User: The target is a DUF5655 domain-containing protein from Bacteroidota: MDRTAEILHRFEASWSETELHYKDLLDNYPGWERTRPVLKFIEELRAAGWGKYFRLGTSIHRLIISRSVNFGLRADQKYVMIEAYDNQFEVTLRDGYKSYRKYRVDNLYDERVMKLLETLKGTLVD

The starting minibinder is: MTRLERVEQLAKPGAFSSKDDQDQADAFDLANKVSPEDKATVEQMIEDGATGKELVKFMRKVLNR

Predicted complex (target, then binder):
Amino acid sequence: MDRTAEILHRFEASWSETELHYKDLLDNYPGWERTRPVLKFIEELRAAGWGKYFRLGTSIHRLIISRSVNFGLRADQKYVMIEAYDNQFEVTLRDGYKSYRKYRVDNLYDERVMKLLETLKGTLVD
Amino acid sequence: MTRLERVEQLAKPGAFSSKDDQDQADAFDLANKVSPEDKATVEQMIEDGATGKELVKFMRKVLNR
């Protein structure tokens, strides 16, 4: 498997694993219904062809979207983090623990969120 | 270095070597969002050698309280 095909395989696997993660959270832990729109967002982005651009991961209940090929993140890698609340989402563009941009939105398809994903898509895959 | 000190270092920016390390660091980071009693439990679980999976399971319960 060449380098490009390996990267695409790892990205696709990460989307499948993240979907299972949220399904497990929703099915087996009461009170996490607020994350269902995050799972729906992931499924819809994947159906729209976004699965080839990013590796997905999770921080317990927070969604991590990155350009990392391998498990984990380097200190200098940018990523988008999404945390669901009862009636809104916190979406940040981050580098380690630094937040560069932070938005509170009612809808994950908010123009600002989609712009962050386009910004992230333009960064190096490594 | 104690187990807790190691996990604290993992929670700083840097490359993670495994999912277990990431899960431990995430639990440590998010313990600041839980009660002092639950935070102490997380710290004790780390010192006792709890796996990242065990810590995530605990945090899923207490972050929802």

How does it sit on the target?

Model: The structures and binding outcomes here are all computed predictions, not measurements. The binder mainly uses two helices. On helix 2, Lys19 and Gln22 rest against target Phe71, Asp26 hydrogen-bonds to target Ser59, and Leu30 meets target Ile60 and Arg62. Binder Asp29 and Lys33 pair with target Arg62 and Glu83, respectively. Helix 4 and the following loop lie against target Leu25, Tyr29, Trp32 and Ile60.

User: Does mutating the binder's Ala11 to Gly, Phe16 to Gln and Leu30 to Phe improve binding?

Model: No, a predicted regression. Originally, Ala11 makes a backbone hydrogen bond to target Tyr97, Phe16 touches target Gly72, and Leu30 meets target Ile60 and Arg62. The variant cannot be placed reliably, so its contacts offer no explanation. The start remains the working design.

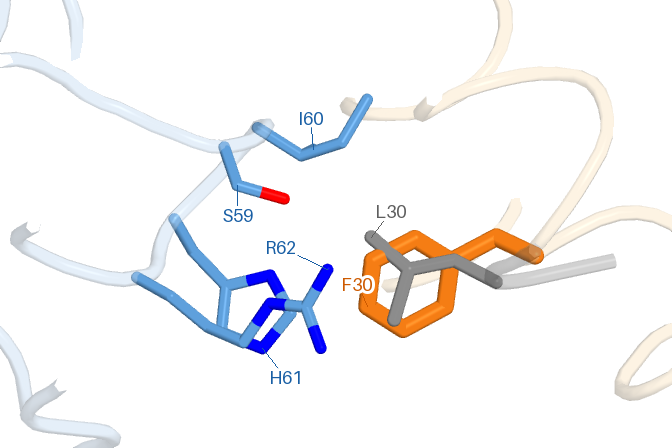
Leu30 to Phe near target Ile60 and Arg62, with the old side chain gray, the new one orange and target residues blue. Throughout, dashed lines are the polar contacts of just the one model drawn; the text counts only contacts that most of the models share.

User: Is Arg60 to Phe an upgrade?

Model: Yes, a large predicted upgrade. On helix 4, arginine forms a salt bridge with target Asp24 and a hydrogen bond with target His21. Phenylalanine gives these up but nestles against target His21, Leu25, Tyr29 and Ile60, keeping the backbone hydrogen bond to target Trp32. This largely nonpolar patch probably suits a hydrophobic group better than a charge. The variant becomes the working design.

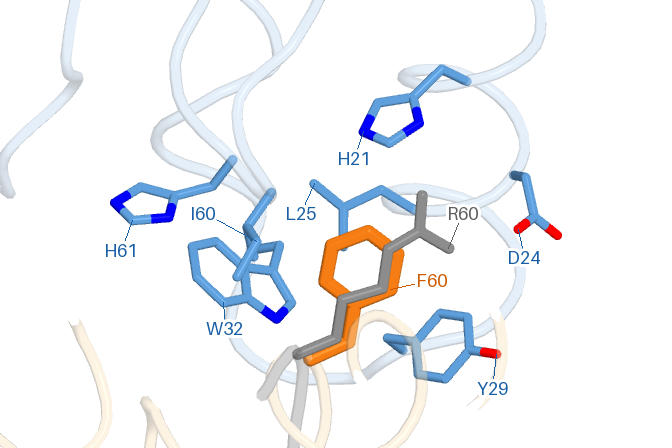
Arg60 to Phe among target His21, Asp24, Leu25, Tyr29 and Ile60.

User: Where does Asp29 to Glu with Lys33 to Arg stand relative to the working design?

Model: Ahead, by prediction. With Phe60 in place, neither old helix 2 residue holds a lasting target contact. Now Glu29 forms a salt bridge with target Arg62, and Arg33 forms one with target Glu83, despite lying near the positive Arg62. Longer reach may help both. Binder Val56 also gains contact with target Ile60. Both mutations carry forward.

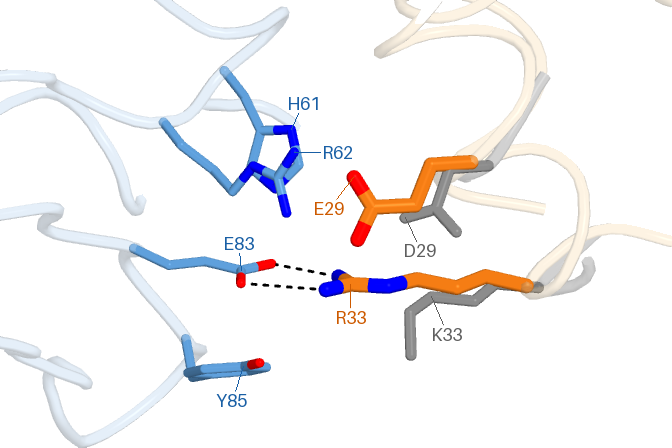
Asp29 to Glu and Lys33 to Arg beside target Arg62 and Glu83.

User: How do Pro13 to Ser, Ala15 to Ile and Phe60 to Leu change affinity?

Model: They probably raise it, as modelled. Position 13 loses its contact with target Tyr97, while Ile15, in a loop, reaches target Ala75. Leu60 stays in the hydrophobic patch, trading packing against target His21 for Trp32, and binder Leu30 leaves target His61. No single mutation can be credited, and all three join the working design.

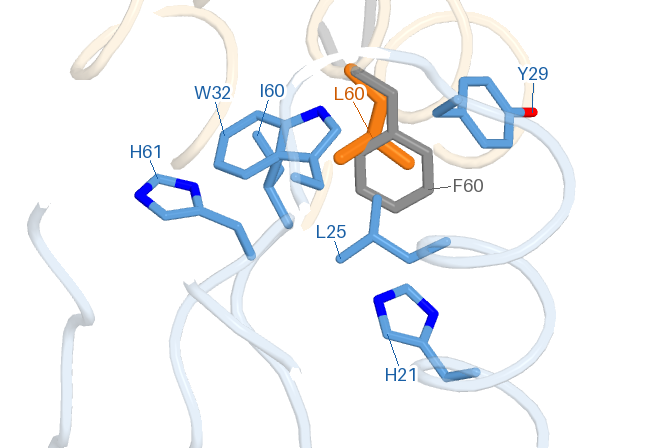
Phe60 to Leu among target Leu25, Tyr29, Trp32 and Ile60.

User: Claim: the variant with Ser18 to Arg and Leu60 to Arg binds about as well as the working design. True or false?

Model: False; it is predicted to bind far worse, with no dependable placement. Ser18 only grazes target Phe71, whereas Leu60 occupies the hydrophobic patch. Returning a charge there is the likelier cause, given the earlier result at position 60.

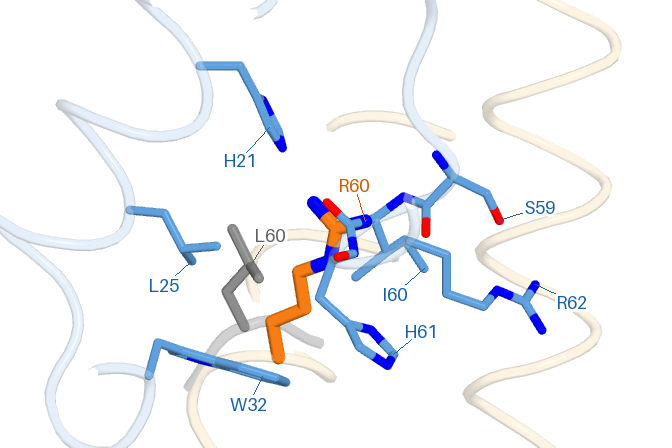
Leu60 to Arg, laid onto the working design's pose, near target Leu25, Trp32 and Ile60.

User: Would Phe16 to Pro, Gln24 to Val and Phe58 to Tyr make a stronger or weaker candidate?

Model: Neither; it seems equivalent in the predictions. Loop position 16 skims target Phe71 and Gly72 either way, and positions 24 and 58 have no consistent target contact. Binder Asp26 loses its packing against target Ile60 without evident cost. The working design stays.

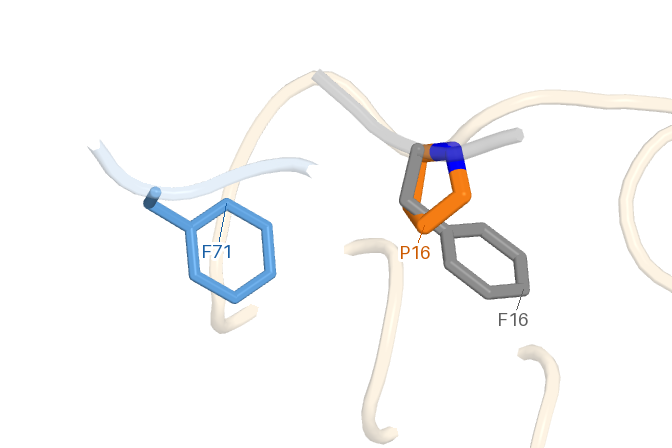
Phe16 to Pro beside target Phe71.

User: Does Leu30 to Arg represent an improvement in binding?

Model: No, a computed regression. Arg30 still touches target Ile60 and gains a salt bridge to target Glu83, but brings positive charge beside target Arg62. Binder Glu29 and Arg33 both lose their salt bridges, so the new pair seems to displace a better arrangement.

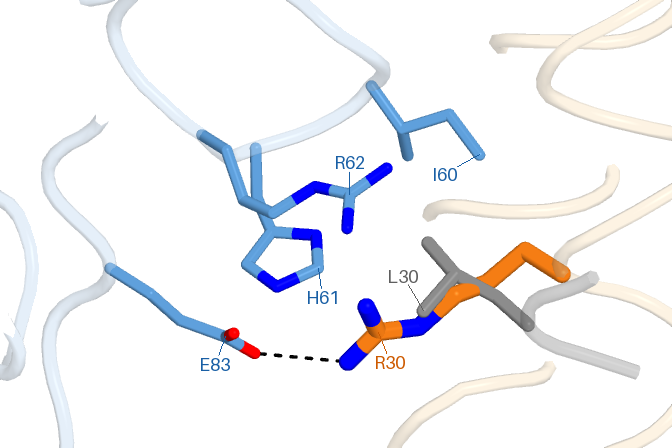
Leu30 to Arg near target Ile60, Arg62 and Glu83.

User: Is Ser18 to Asn with Asn64 to Gly an upgrade?

Model: No, more of a predicted sidegrade, and it is not kept. Position 18 still brushes target Phe71. In the binder's tail, Asn64 hydrogen-bonds to target Arg34 and the backbone of target Gly31, while glycine hardly touches that region. The contacts do not explain why losing those bonds is tolerated.

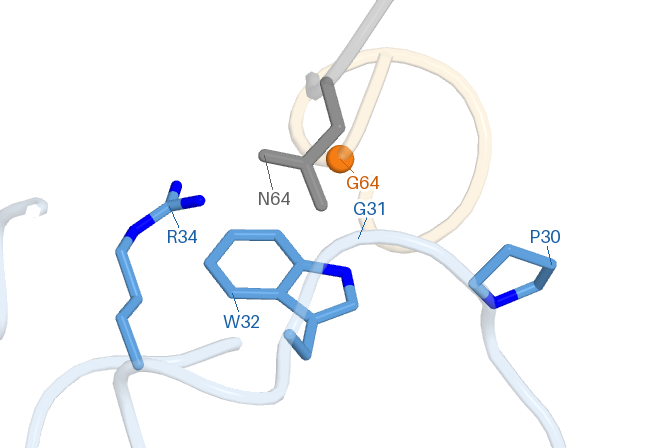
Asn64 to Gly beside target Gly31, Trp32 and Arg34.

User: Where does Val56 to Trp with Lys61 to Trp stand against the working design?

Model: Behind it in predicted binding. On helix 4, Trp56 keeps valine's contact with target Ile60 and adds target Tyr29, while Trp61 keeps lysine's contact with that tyrosine and adds target Pro30. Added contact does not account for the decline, though two bulky rings might crowd the tyrosine.

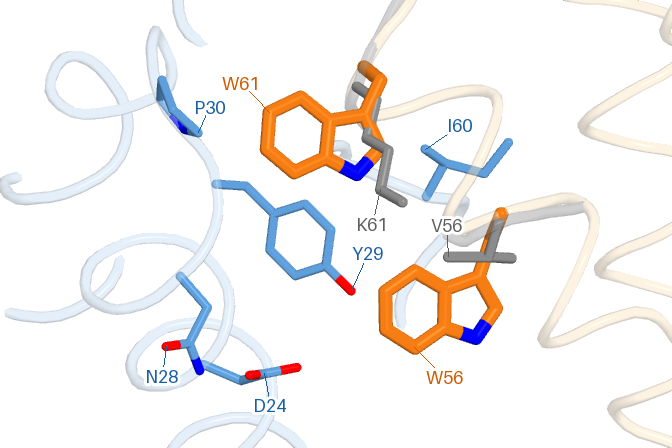
Val56 to Trp and Lys61 to Trp around target Tyr29, Pro30 and Ile60.

User: How do Arg33 to Lys and Lys57 to Asp change affinity?

Model: They are expected to lower it. Lys33 remains near the positive target Arg62 without arginine's bridge to target Glu83, and binder Glu29 loses its bridge too. Asp57 hydrogen-bonds to target Tyr29, which lysine only grazes, but that apparently fails to compensate.

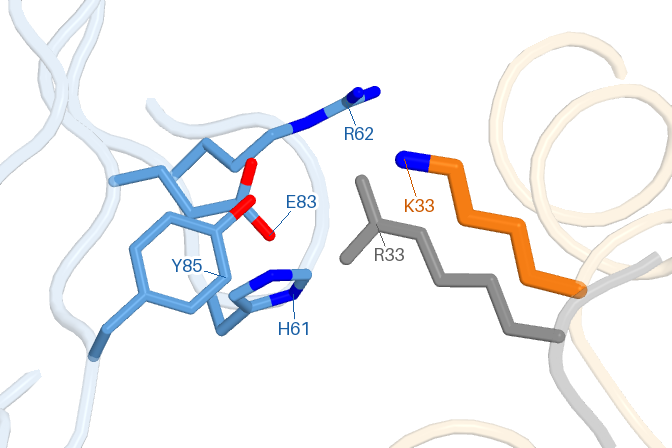
Arg33 to Lys near target Arg62 and Glu83.

User: Claim: the Leu30 to Gln variant and the working design bind about equally. True or false?

Model: True, about equally, as modelled. Glutamine lies against target Ile60 and Arg62 as leucine does, suggesting that an uncharged side chain of similar size suffices. Binder Arg33 is no longer close to target Arg62, with no net benefit. Leu30 stays.

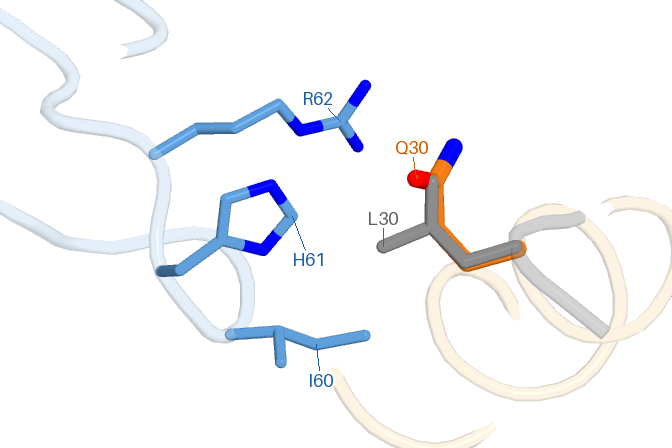
Leu30 to Gln beside target Ile60 and Arg62.

User: Would Lys19 to Gln with Gln22 to Tyr be a stronger or weaker candidate?

Model: Weaker, the predictions suggest. Both original residues hydrogen-bond to the backbone of target Thr58 and lean on target Phe71. Gln19 keeps only the Phe71 contact, and Tyr22 shifts to target Ser59 and Ile64. Binder Asp26 also loses target Ile60, and Glu29 its salt bridge, so helix 2 may sit less well.

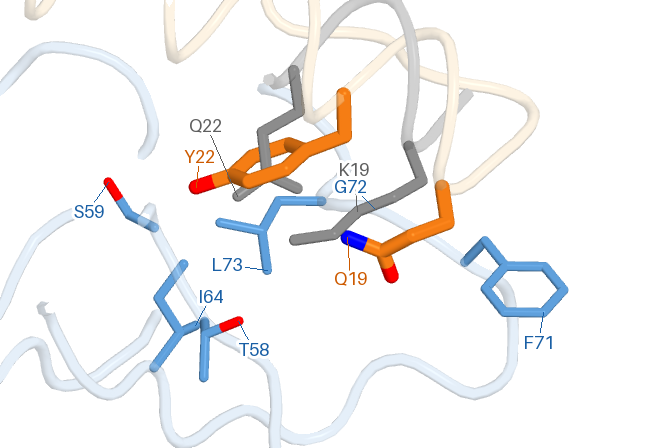
Lys19 to Gln and Gln22 to Tyr near target Thr58, Ser59, Ile64 and Phe71.

User: Do Ser17 to Met, Lys19 to Val and Gln22 to Val improve binding?

Model: No, a modelled regression. Position 17 skims target Phe71 either way. Valine side chains are short and cannot hydrogen-bond, which plausibly matters: both bonds to target Thr58 vanish, leaving glancing contacts with target Phe71 and Leu73. Binder Asp26 again loses target Ile60.

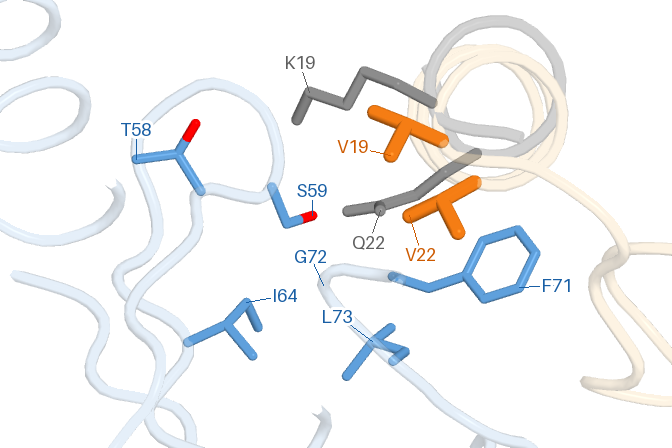
Lys19 to Val and Gln22 to Val near target Thr58, Phe71 and Leu73.

User: Is the combination of Lys12 to Trp, Lys19 to Trp and Lys57 to Phe an upgrade?

Model: No, a large predicted downgrade. Lys12 and Lys57 only brush target Tyr97 and Tyr29, respectively, while Lys19 bonds to target Thr58. Losing that bond may contribute, but the variant's position on the target is too uncertain to tell.

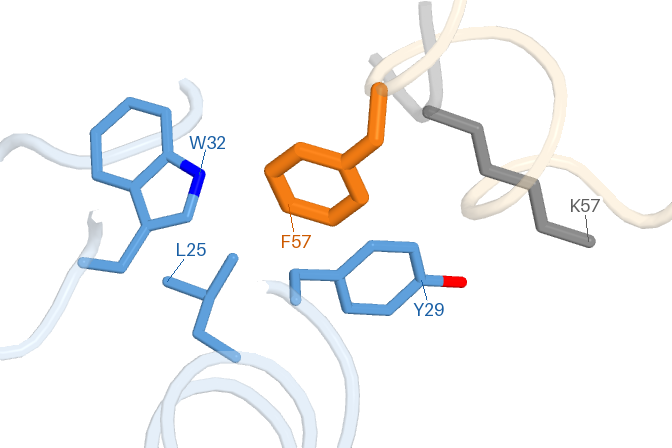
Lys57 to Phe near target Leu25, Tyr29 and Trp32.

User: Where does Phe16 to Tyr stand relative to the working design?

Model: Level with it, by prediction. Either ring makes only light contact around target Phe71 and Gly72, so the hydroxyl seems to add little. Binder Gln22 loses its bond to target Thr58 with no apparent penalty. Phe16 stays.

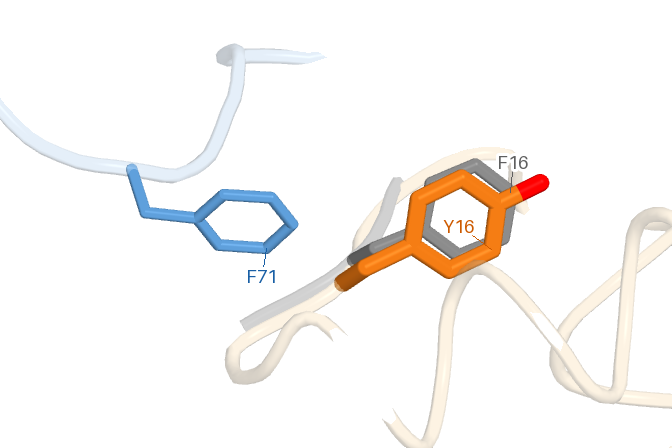
Phe16 to Tyr beside target Phe71.

User: How do Gln22 to Val, Leu30 to Ile and Met59 to Arg change affinity?

Model: They probably lower it sharply, and the predicted complex has no trustworthy arrangement. In the working design, Gln22 bonds to target Thr58, while Leu30 and Met59 both press against target Ile60. A charge beside that nonpolar residue could be costly, but the three effects cannot be separated.

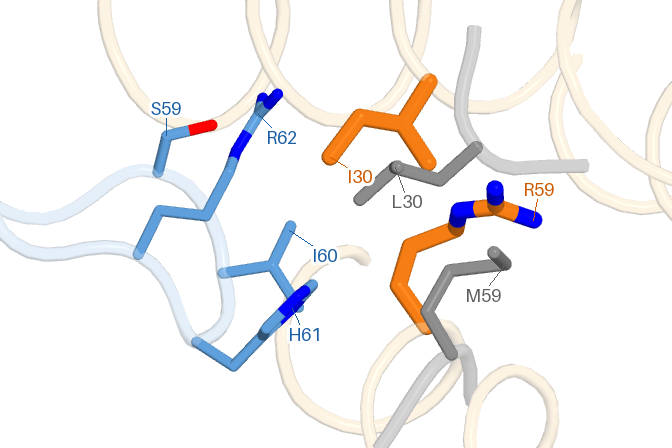
Leu30 to Ile and Met59 to Arg around target Ile60 and Arg62.

User: Claim: the Phe16 to Thr variant and the working design bind about equally. True or false?

Model: True, according to the predictions. Threonine grazes target Phe71, Gly72 and Leu73 just as phenylalanine does. Together with proline and tyrosine, it suggests a tolerant position at the interface's edge. The working design is unchanged.

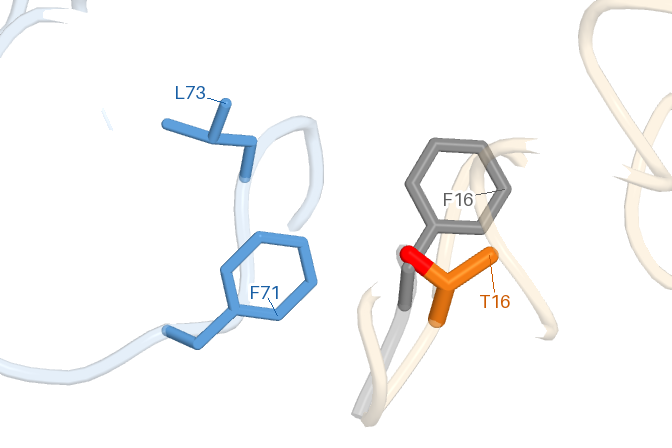
Phe16 to Thr near target Phe71 and Leu73.

User: Would Ala27 to Glu, Leu30 to Tyr and Asn64 to Val make a stronger or weaker candidate?

Model: Much weaker, it seems from the predictions. Glu27 puts a charge against target Ile60, which alanine scarcely reaches. Tyr30 keeps leucine's contacts, adding target His61 and a hydrogen bond to target Glu83. Val64 stays against target Gly31 and Trp32 without asparagine's hydrogen bonds. Binder Asp26 and Lys61 lose packing too. Since a variant with Gly64 is tolerated, charge or bulk near target Ile60 is the likelier problem.

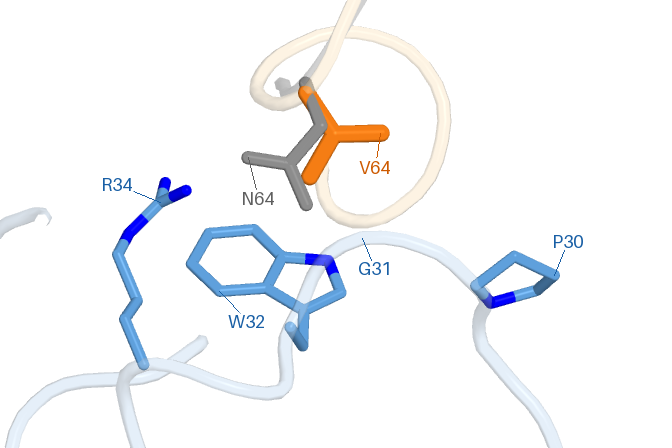
Asn64 to Val beside target Gly31, Trp32 and Arg34.

User: Does Ser18 to Asn alone improve binding?

Model: No; predicted binding is neither better nor worse. Both side chains merely brush target Phe71 from the loop, so this small polar swap presumably has little to act on. Ser18 stays.

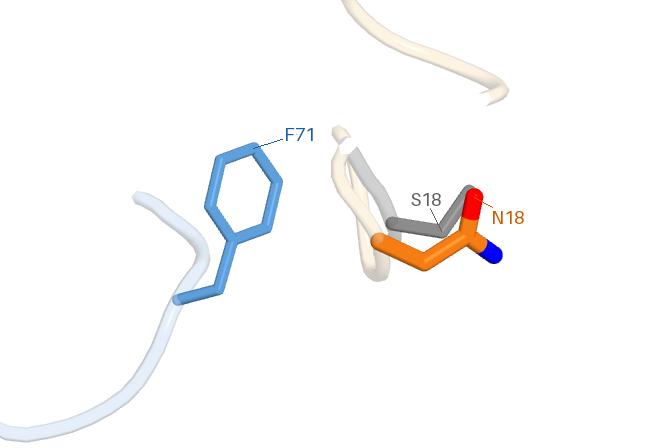
Ser18 to Asn beside target Phe71.

User: Which design is best overall, and what does this target want from a binder?

Model: The best carries Pro13 to Ser, Ala15 to Ile, Asp29 to Glu, Lys33 to Arg and Arg60 to Leu. It is predicted to bind far better than the start, with a confidently modelled interface.

Its sequence is: MTRLERVEQLAKSGIFSSKDDQDQADAFELANRVSPEDKATVEQMIEDGATGKELVKFMLKVLNR

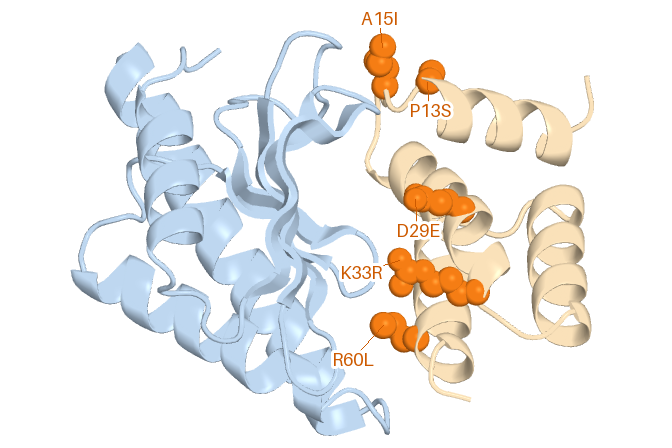
The whole final complex, with the target pale blue, the binder pale orange and side chains that differ from the start as orange spheres.

The predictions favor a hydrophobic side chain at binder position 60, such as leucine or phenylalanine, facing target Leu25, Tyr29, Trp32 and Ile60. Binder Val56, Met59 and Leu63 extend that nonpolar face. On helix 2, the predictions favor Lys19 and Gln22 reaching the backbone of target Thr58, a medium-sized uncharged residue such as leucine or glutamine at 30, and Glu29 and Arg33 pairing with target Arg62 and Glu83. Binder positions 16, 18 and 64 appear to allow some variety.

They disfavor arginine at binder positions 30 and 60. Less certainly, because those mutations come in combinations, they also argue against charges at 27 or 59, aromatic rings at 30, tryptophans at 56 and 61, and valine or bulky aromatics at 19 and 22.